# Designing a minibinder for a thioesterase domain-containing protein

The target is a thioesterase domain-containing protein from the Bacteroidota/Chlorobiota group.

Target sequence: MPELFILITCLYNHSKIMFKQKIKINFYDCDPAGILFYANLFKFAHKTYEALIESFELEDGYFDNENFVVPIIHTEGNYFIPMKPGNEIEVSVYVSQLRNSSFELTYNFTNENSNTNAQVKTVHVFVEKDSFEKIKVPDEILKNLEANRG

Starting binder: GRIRIEVTENGNYFRFKISVDDPDPEDIRAAQAIFEELLQFLDDNPGSVSLEDLEDYLERVLERYQ

This is the structural model for those sequences.
């Protein structure tokens, strides 16, 4: 009985870690009105995506894989609360949908008061490099995506 | 399906969406190219691009993939 309790506690603690990064809004990221230009949400989201994938420590490459590529076929951004130079923003990301050949990431941009300034969603599809025919998400990657499921 | 770009602006609220429904391999290639061009455009034009300029740019990119 003690071994089962310890195992359950370990699994429970392991599932609480969410991938997130802090970013700082710089003057050069803003429009002439001094507000973060909304399209730069996609630039920050893409950097967060790259960091998430890097954290998987995959045996084979992801962005430089010889057999597949993972294009984005859908992106949407919703910008609710202006972000300005000097604001400190936390970007969190999780897998919001996981399918046979694709996955959706949801990114939340939150301020110090835990209000949501913006949200981005992207859909990524695994395809064979030459034909661009859809393939199954490779098992090692699938495992990591499941571990980051929201 | 066709690649679509949708932009909505209302006060401080902005929504921007690029999507393709039921994509075949050619649609996926085009989407990849458009996203690469979008990211490059943003790197080349930090903080000085209007919504209208971005829309015009992406529409010109889309014309190359029709």
């Amino acid at each position: 009985m003690p071994e089962l309790f310890i195992l359950i506690t370990c699994l429970y603690n392991h599932s609480k870690i969410m991938f997130k990064q802090k970013i700082k809004i710089n003057f050069y990221d803003c429009d002439p009105a001094g507000i973060l230009f909304y399209a730069n949400l996609f630039k920050f989201a893409h950097k967060t995506y790259e960091a998430l994938i890097e954290s998987f420590e995959l045996e084979d490459g992801y962005f430089d894989n010889e057999n597949f590529v993972v294009p984005i076929i859908h992106t949407e951004g919703n910008y609710f609360i202006p972000m300005k130079p000097g604001n400190e923003i936390e970007v969190s990301v999780y897998v919001s949908q996981l399918r046979n050949s694709s996955f959706e990431l949801t990114y939340n941009f939150t301020n110090e008061n835990s209000n949501t300034n913006a949200q981005v969603k992207t859909v990524h599809v695994f395809v064979e490099k030459d034909s661009f025919e859809k393939i199954k998400v490779p098992d090692e990657i699938l495992k990591n995506l499941e571990a980051n499921r929201g | 399906g066709r690649i679509r770009i949708e932009v909505t602006e209302n006060g401080n609220y902005f929504r921007f969406k690029i999507s393709v429904d039921d994509p075949d391999p050619e649609d996926i290639r085009a989407a990849q190219a458009i996203f690469e061009e979008l990211l490059q455009f943003l790197d080349d034009n930090p903080g000085s691009v209007s919504l209208e300029d971005l829309e015009d740019y992406l529409e010109r990119v889309l014309e190359r993939y029709q």

None of these binders has been made or tested; all structures and outcomes are computed.

## Around the start of the binder's first helix

Problem: The starting binder is the baseline. What does I28→S + R29→M + F35→V do in its first helix?

Solution: The design strongly underperforms in silico and has no reliable pose. In the baseline, binder I28 rests on target P71, I73, V127, F132 and K134, R29 hydrogen-bonds to the target's D130 backbone, and F35 meets target I72 and T75. Shrinking two hydrophobic anchors probably hurts.

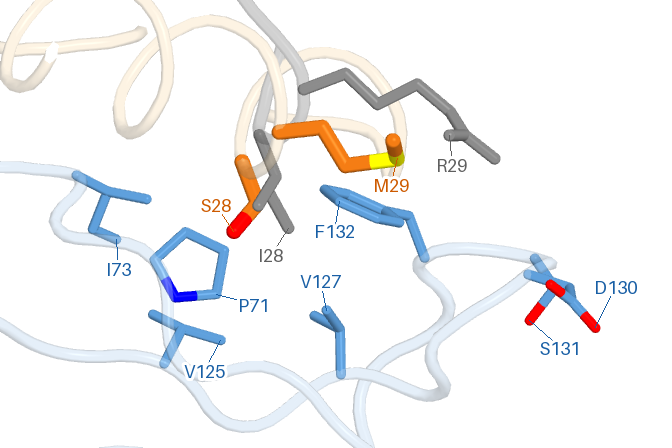
I28→S and R29→M, overlaid on the baseline pose near target I73, D130 and F132, with old side chains gray, new ones orange and target residues blue. Here and below, any dashes link polar atoms that lie close in one sampled model; a bond that most other predictions lack is treated as absent in the text.

Problem: How does I18→T in the second strand fare with I28→W?

Solution: It is far inferior by the score. Binder W28 reaches target V125 but leaves P71, while T18 loses the backbone hydrogen bond and packing with target T75. Other strand contacts fade too, so the bulky ring, the polar threonine or both may disturb the pairing.

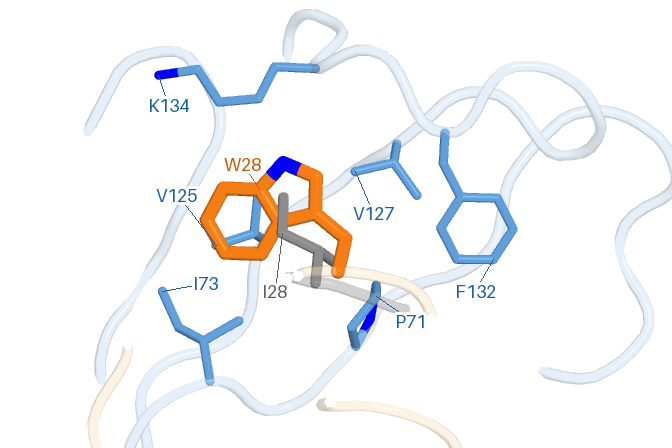
I28→W among target P71, I73, V125, V127, F132 and K134.

Problem: What follows from V20→D + I28→D + L54→Y?

Solution: The changes are predicted to destabilize the complex severely, and the binder cannot be placed with confidence. Its loop residue V20 and I28 both touched target I73, while L54, in the second helix, touched target Y38. Burying two carboxylates against a hydrophobic surface is probably costly.

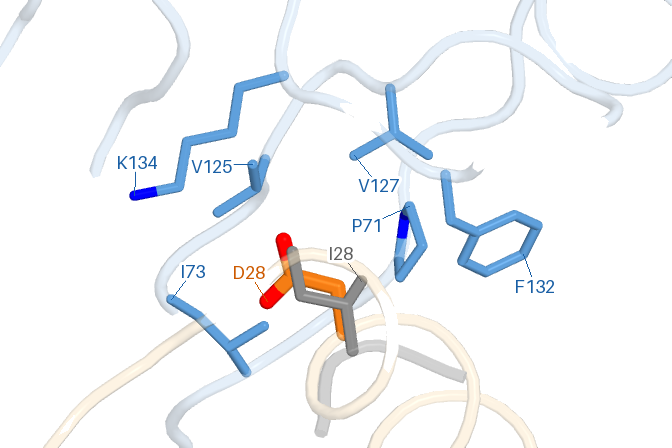
I28→D, overlaid on the baseline pose near target I73, V127 and F132.

## The binder's second strand and first helix

Problem: What happens with F16→H in the strand and L42→S in the helix?

Solution: The design underperforms in silico. Binder H16 hydrogen-bonds to target Y79 but leaves target Y38 and F42. Binder S42 trades packing on target A39 for a hydrogen bond to target N40. The new polar bonds apparently do not repay the lost hydrophobic contact.

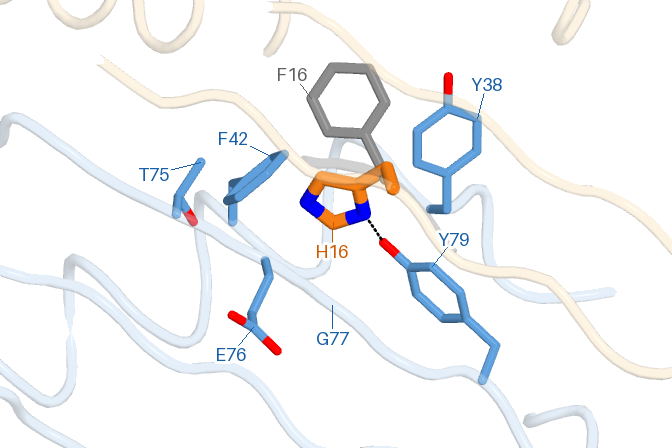
F16→H near target Y38, F42, G77 and Y79.

Problem: How does I18→E + R29→Q + G47→A compare with the baseline?

Solution: It is predicted to be very damaging. Binder E18 keeps its backbone bond to target T75 but no longer packs there, and Q29 loses the bond to target D130. In a binder loop, A47 loses the backbone bond to target Y28, perhaps because that needs glycine's flexibility.

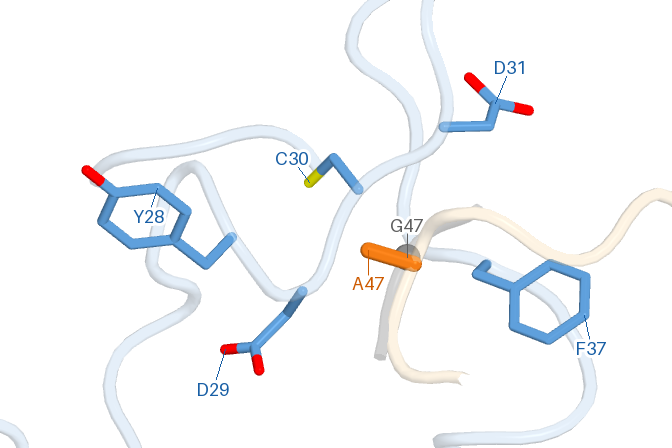
G47→A beside target Y28 and C30.

Problem: What is the effect of R15→T + F16→A + F35→Y?

Solution: The set is predicted to be tolerated, roughly matching the baseline, which stays. Binder T15 exchanges a salt bridge with target E76 for a hydrogen bond to target N78, and A16 keeps target F42 but loses Y38. Binder Y35 adds a hydrogen bond to target H46. Gains and losses may cancel.

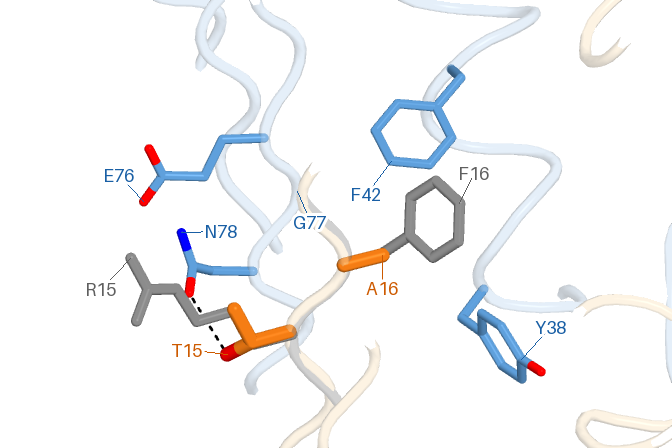
F16→A and R15→T near target Y38, F42, E76 and N78.

Problem: What about Y13→R + F14→G, early in the strand?

Solution: This design outperforms in silico and becomes the baseline. Binder R13 loses the hydrogen bond to target N78 and only grazes target Y79 and F80. Binder G14 keeps the backbone bond to target Y79 but sheds its packing on target Y38 and Y79. These losses do not explain the gain.

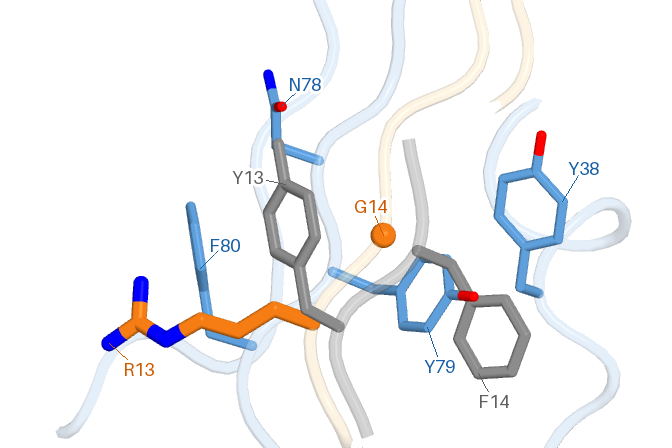
F14→G and Y13→R near target Y38, N78, Y79 and F80.

Problem: How does the new baseline respond to F16→N + F35→V?

Solution: The result is much inferior by the score. Binder N16 still meets target Y38 and F42, but puts a polar amide against their rings. Binder F35 spanned target I72 through T75, whereas V35 reaches only I72. Either change could weaken the hydrophobic packing.

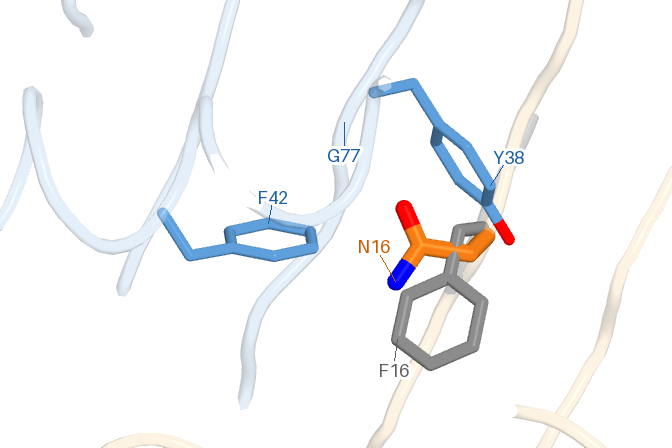
F16→N beside target Y38, F42 and G77.

Problem: What comes of I28→M + Q32→W + G47→V?

Solution: The combination is predicted to be damaging. Binder M28 loses target P71, W32 adds target V69, and V47 gives up the backbone bond to target Y28. A larger side chain at 32 seems unable to offset the losses.

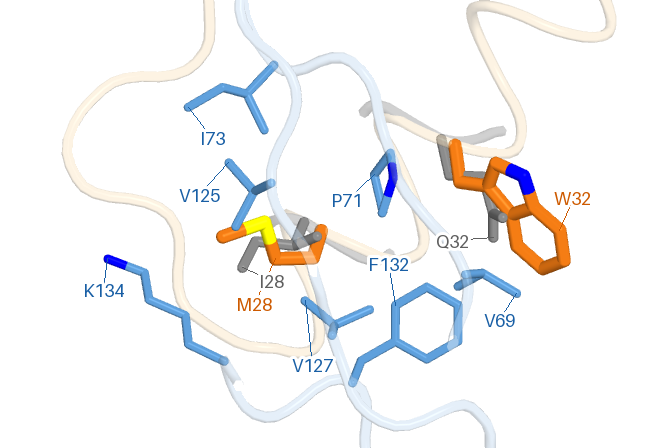
I28→M and Q32→W near target V69, P71, I73 and F132.

Problem: Where does F16→L + F35→Y lead?

Solution: The pair is predicted to stabilize the complex and is carried forward. Binder L16 retains target Y38 and F42 and adds a backbone hydrogen bond to Y38, while Y35 bonds to target H46. Binder Q32 gains a bond to the target's I72 backbone, and binder L38 and L39 reach target F42. The better-seated helix may outweigh the contacts lost at binder I18 and V20.

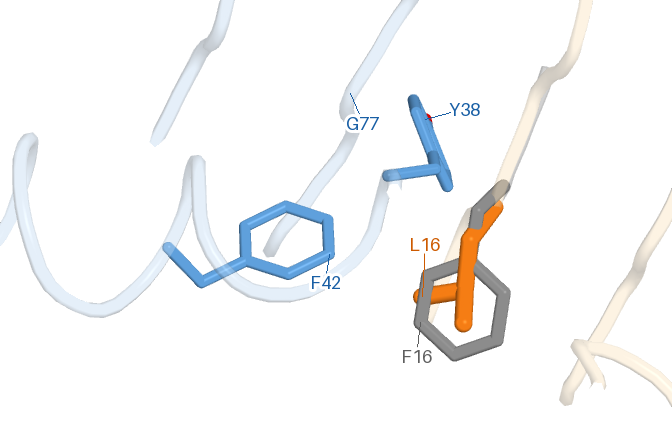
F16→L beside target Y38, F42 and G77.

## The binder's first helix and the loop beyond

Problem: How does Q32→L in the helix fare with V49→L in the loop?

Solution: It underperforms in silico. Binder L32 gains target F132, but its side chain cannot hydrogen-bond to the target's I72 backbone. Binder L49 meets target F37 as valine did. Binder L38 and L39 leave target F42, suggesting that the helix shifts.

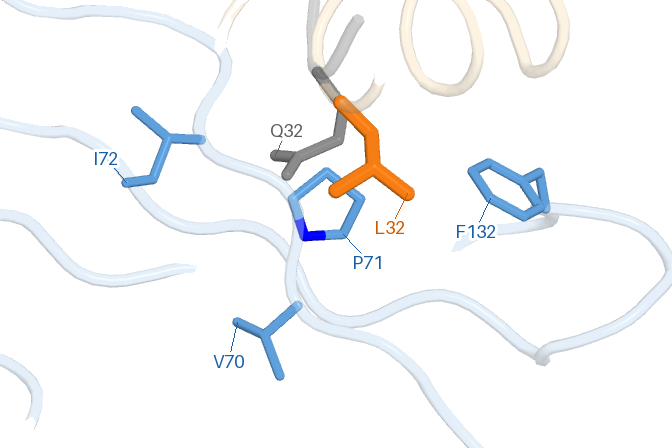
Q32→L near target P71, I72 and F132.

Problem: What does P25→Y + I28→Y do at the start of the helix?

Solution: A large destabilization is predicted. Binder Y25 touches target F132 just as proline did, and Y28 trades target P71 for V125. Binder Q32 loses its bond to target I72. The rings may be too bulky to let the helix settle.

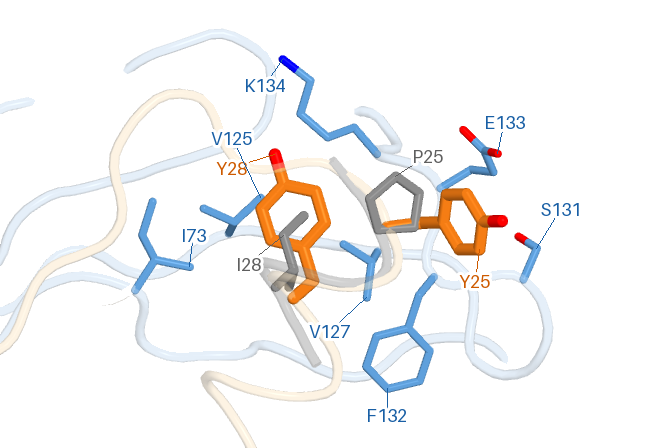
I28→Y and P25→Y near target I73, V125, V127 and F132.

## Along the target's H74–F80 edge

Problem: What is the outcome of R13→Y + R15→Q + L16→V in the binder's strand?

Solution: The design is superior by the score and becomes the baseline. Binder Y13 packs on target F80, as arginine did. Binder Q15 replaces the salt bridge with hydrogen bonds to both target E76 and N78. Binder V16 loses target Y38 but keeps F42, and its branched side chain suits a strand. Binder D43 also gains a salt bridge with target K43. Any of these may contribute.

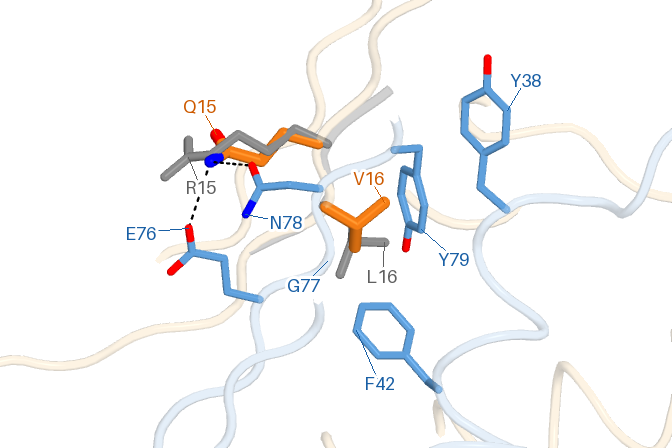
L16→V and R15→Q near target Y38, F42, E76 and N78.

Problem: How does Q15→F + K17→T perform?

Solution: It underperforms badly in silico. Binder F15 lies against target E76 and N78 but cannot hydrogen-bond to them. Binder T17 bonds to the target's T75 backbone, giving up lysine's contact with target H74 and E76. This polar face probably prefers longer polar partners.

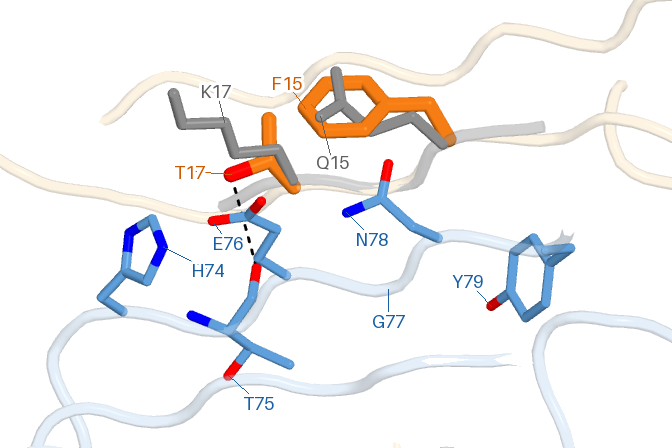
Q15→F and K17→T along target H74, T75, E76 and N78.

Problem: What do the conservative changes I18→L + V49→L bring?

Solution: They are predicted to be damaging. Binder L18 keeps the backbone bond to target T75 and L49 stays on target F37, though binder L51 leaves F37. The contacts explain little; leucine's weaker strand preference may matter at 18.

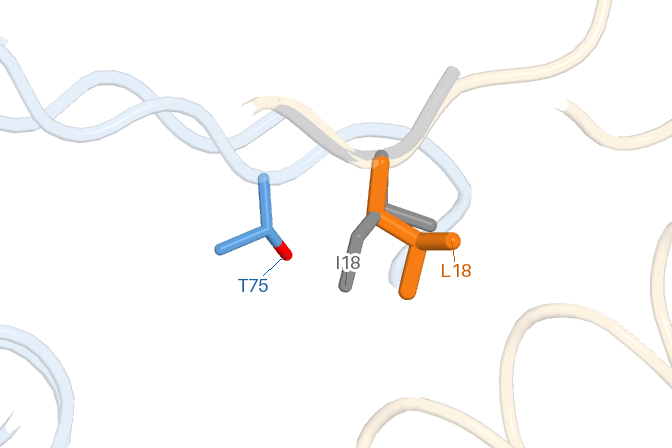
I18→L beside target T75.

Problem: And R2→E + I18→L + V49→L?

Solution: This too is inferior by the score. Binder position 2 has no lasting target contact with either charge. Binder L51 again leaves target F37, although L54 reaches it and G47 bonds to target Y28. The charge reversal does not rescue the two leucines.

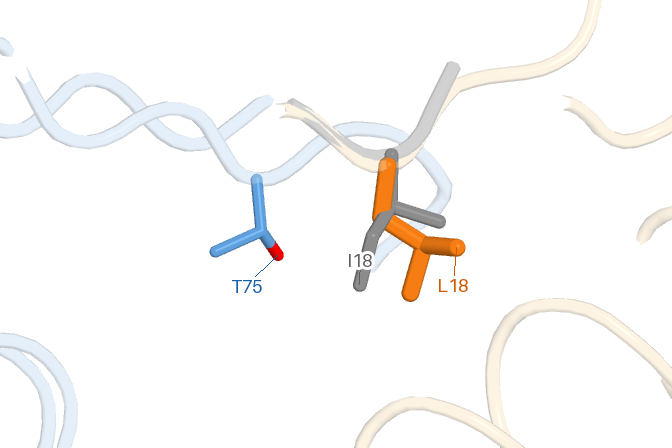
I18→L next to target T75.

Problem: What results from Q15→F + I18→L?

Solution: The pair is predicted to destabilize the complex. Binder L18 now packs on target T75, but F15 again forfeits the hydrogen bonds to target E76 and N78. The added packing seems a poor exchange.

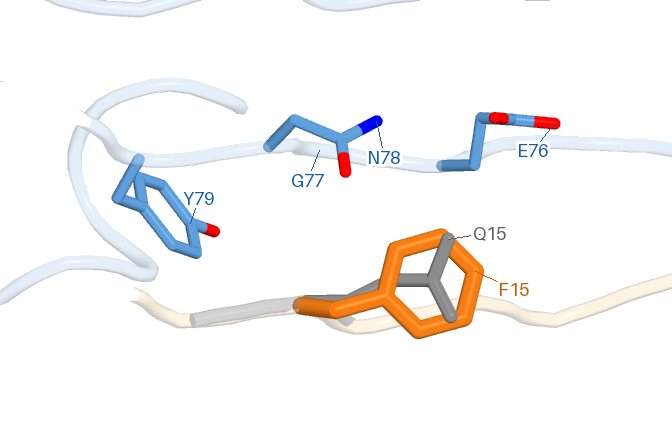
Q15→F near target E76 and N78.

Problem: How does Q15→V + R29→Y + S50→M turn out?

Solution: It underperforms in silico. Binder V15 loses the bonds to target E76 and N78, and Y29 keeps target F132 but loses the bond to D130. Loop position 50, which only brushed target F37, now has no stable contact. The missing hydrogen bonds are a plausible cause.

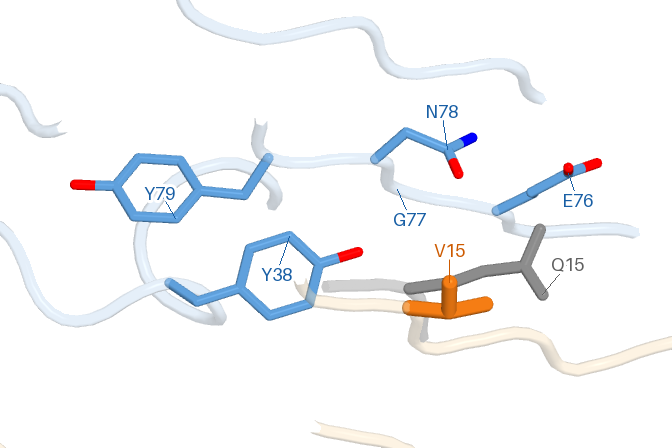
Q15→V near target Y38, E76, G77 and N78.

## The whole interface

The best design is the baseline set by R13→Y + R15→Q + L16→V. It differs from the start by F14→G + R15→Q + F16→V + F35→Y, has a confidently predicted interface, and is far superior by the score.

Final binder: GRIRIEVTENGNYGQVKISVDDPDPEDIRAAQAIYEELLQFLDDNPGSVSLEDLEDYLERVLERYQ

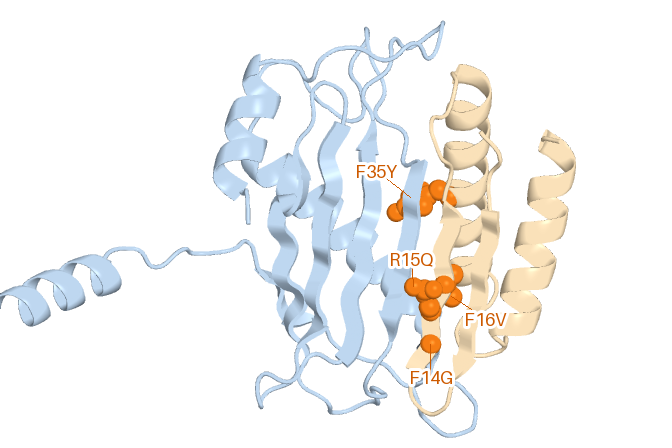
The final complex, with the target pale blue, the binder pale orange and side chains that differ from the start as orange spheres.

Every design combines changes, so preferences at single positions are inferences. The predictions favor a binder strand whose residues 14, 16 and 18 pair through the backbone with target Y79, G77 and T75. Glycine suffices at 14. They favor a modest hydrophobic residue at 16 against target F42, isoleucine at 18, and glutamine and lysine at 15 and 17 facing the target's polar H74, E76 and N78.

In the binder's first helix, they favor I28 in the hydrophobic patch around target I73, V127 and F132, with R29 and Q32 bonding to the target backbone. Tyrosine at 35 both packs and bonds to target H46, and leucines at 38, 39 and 42 cover target F42. In the following loop, they favor keeping G47 and V49.

The predictions disfavor designs with polar residues at binder 16 or 18, hydrophobic ones at 15 or 32, valine at 35, leucine at 18 or 49, or any of the replacements tried for I28.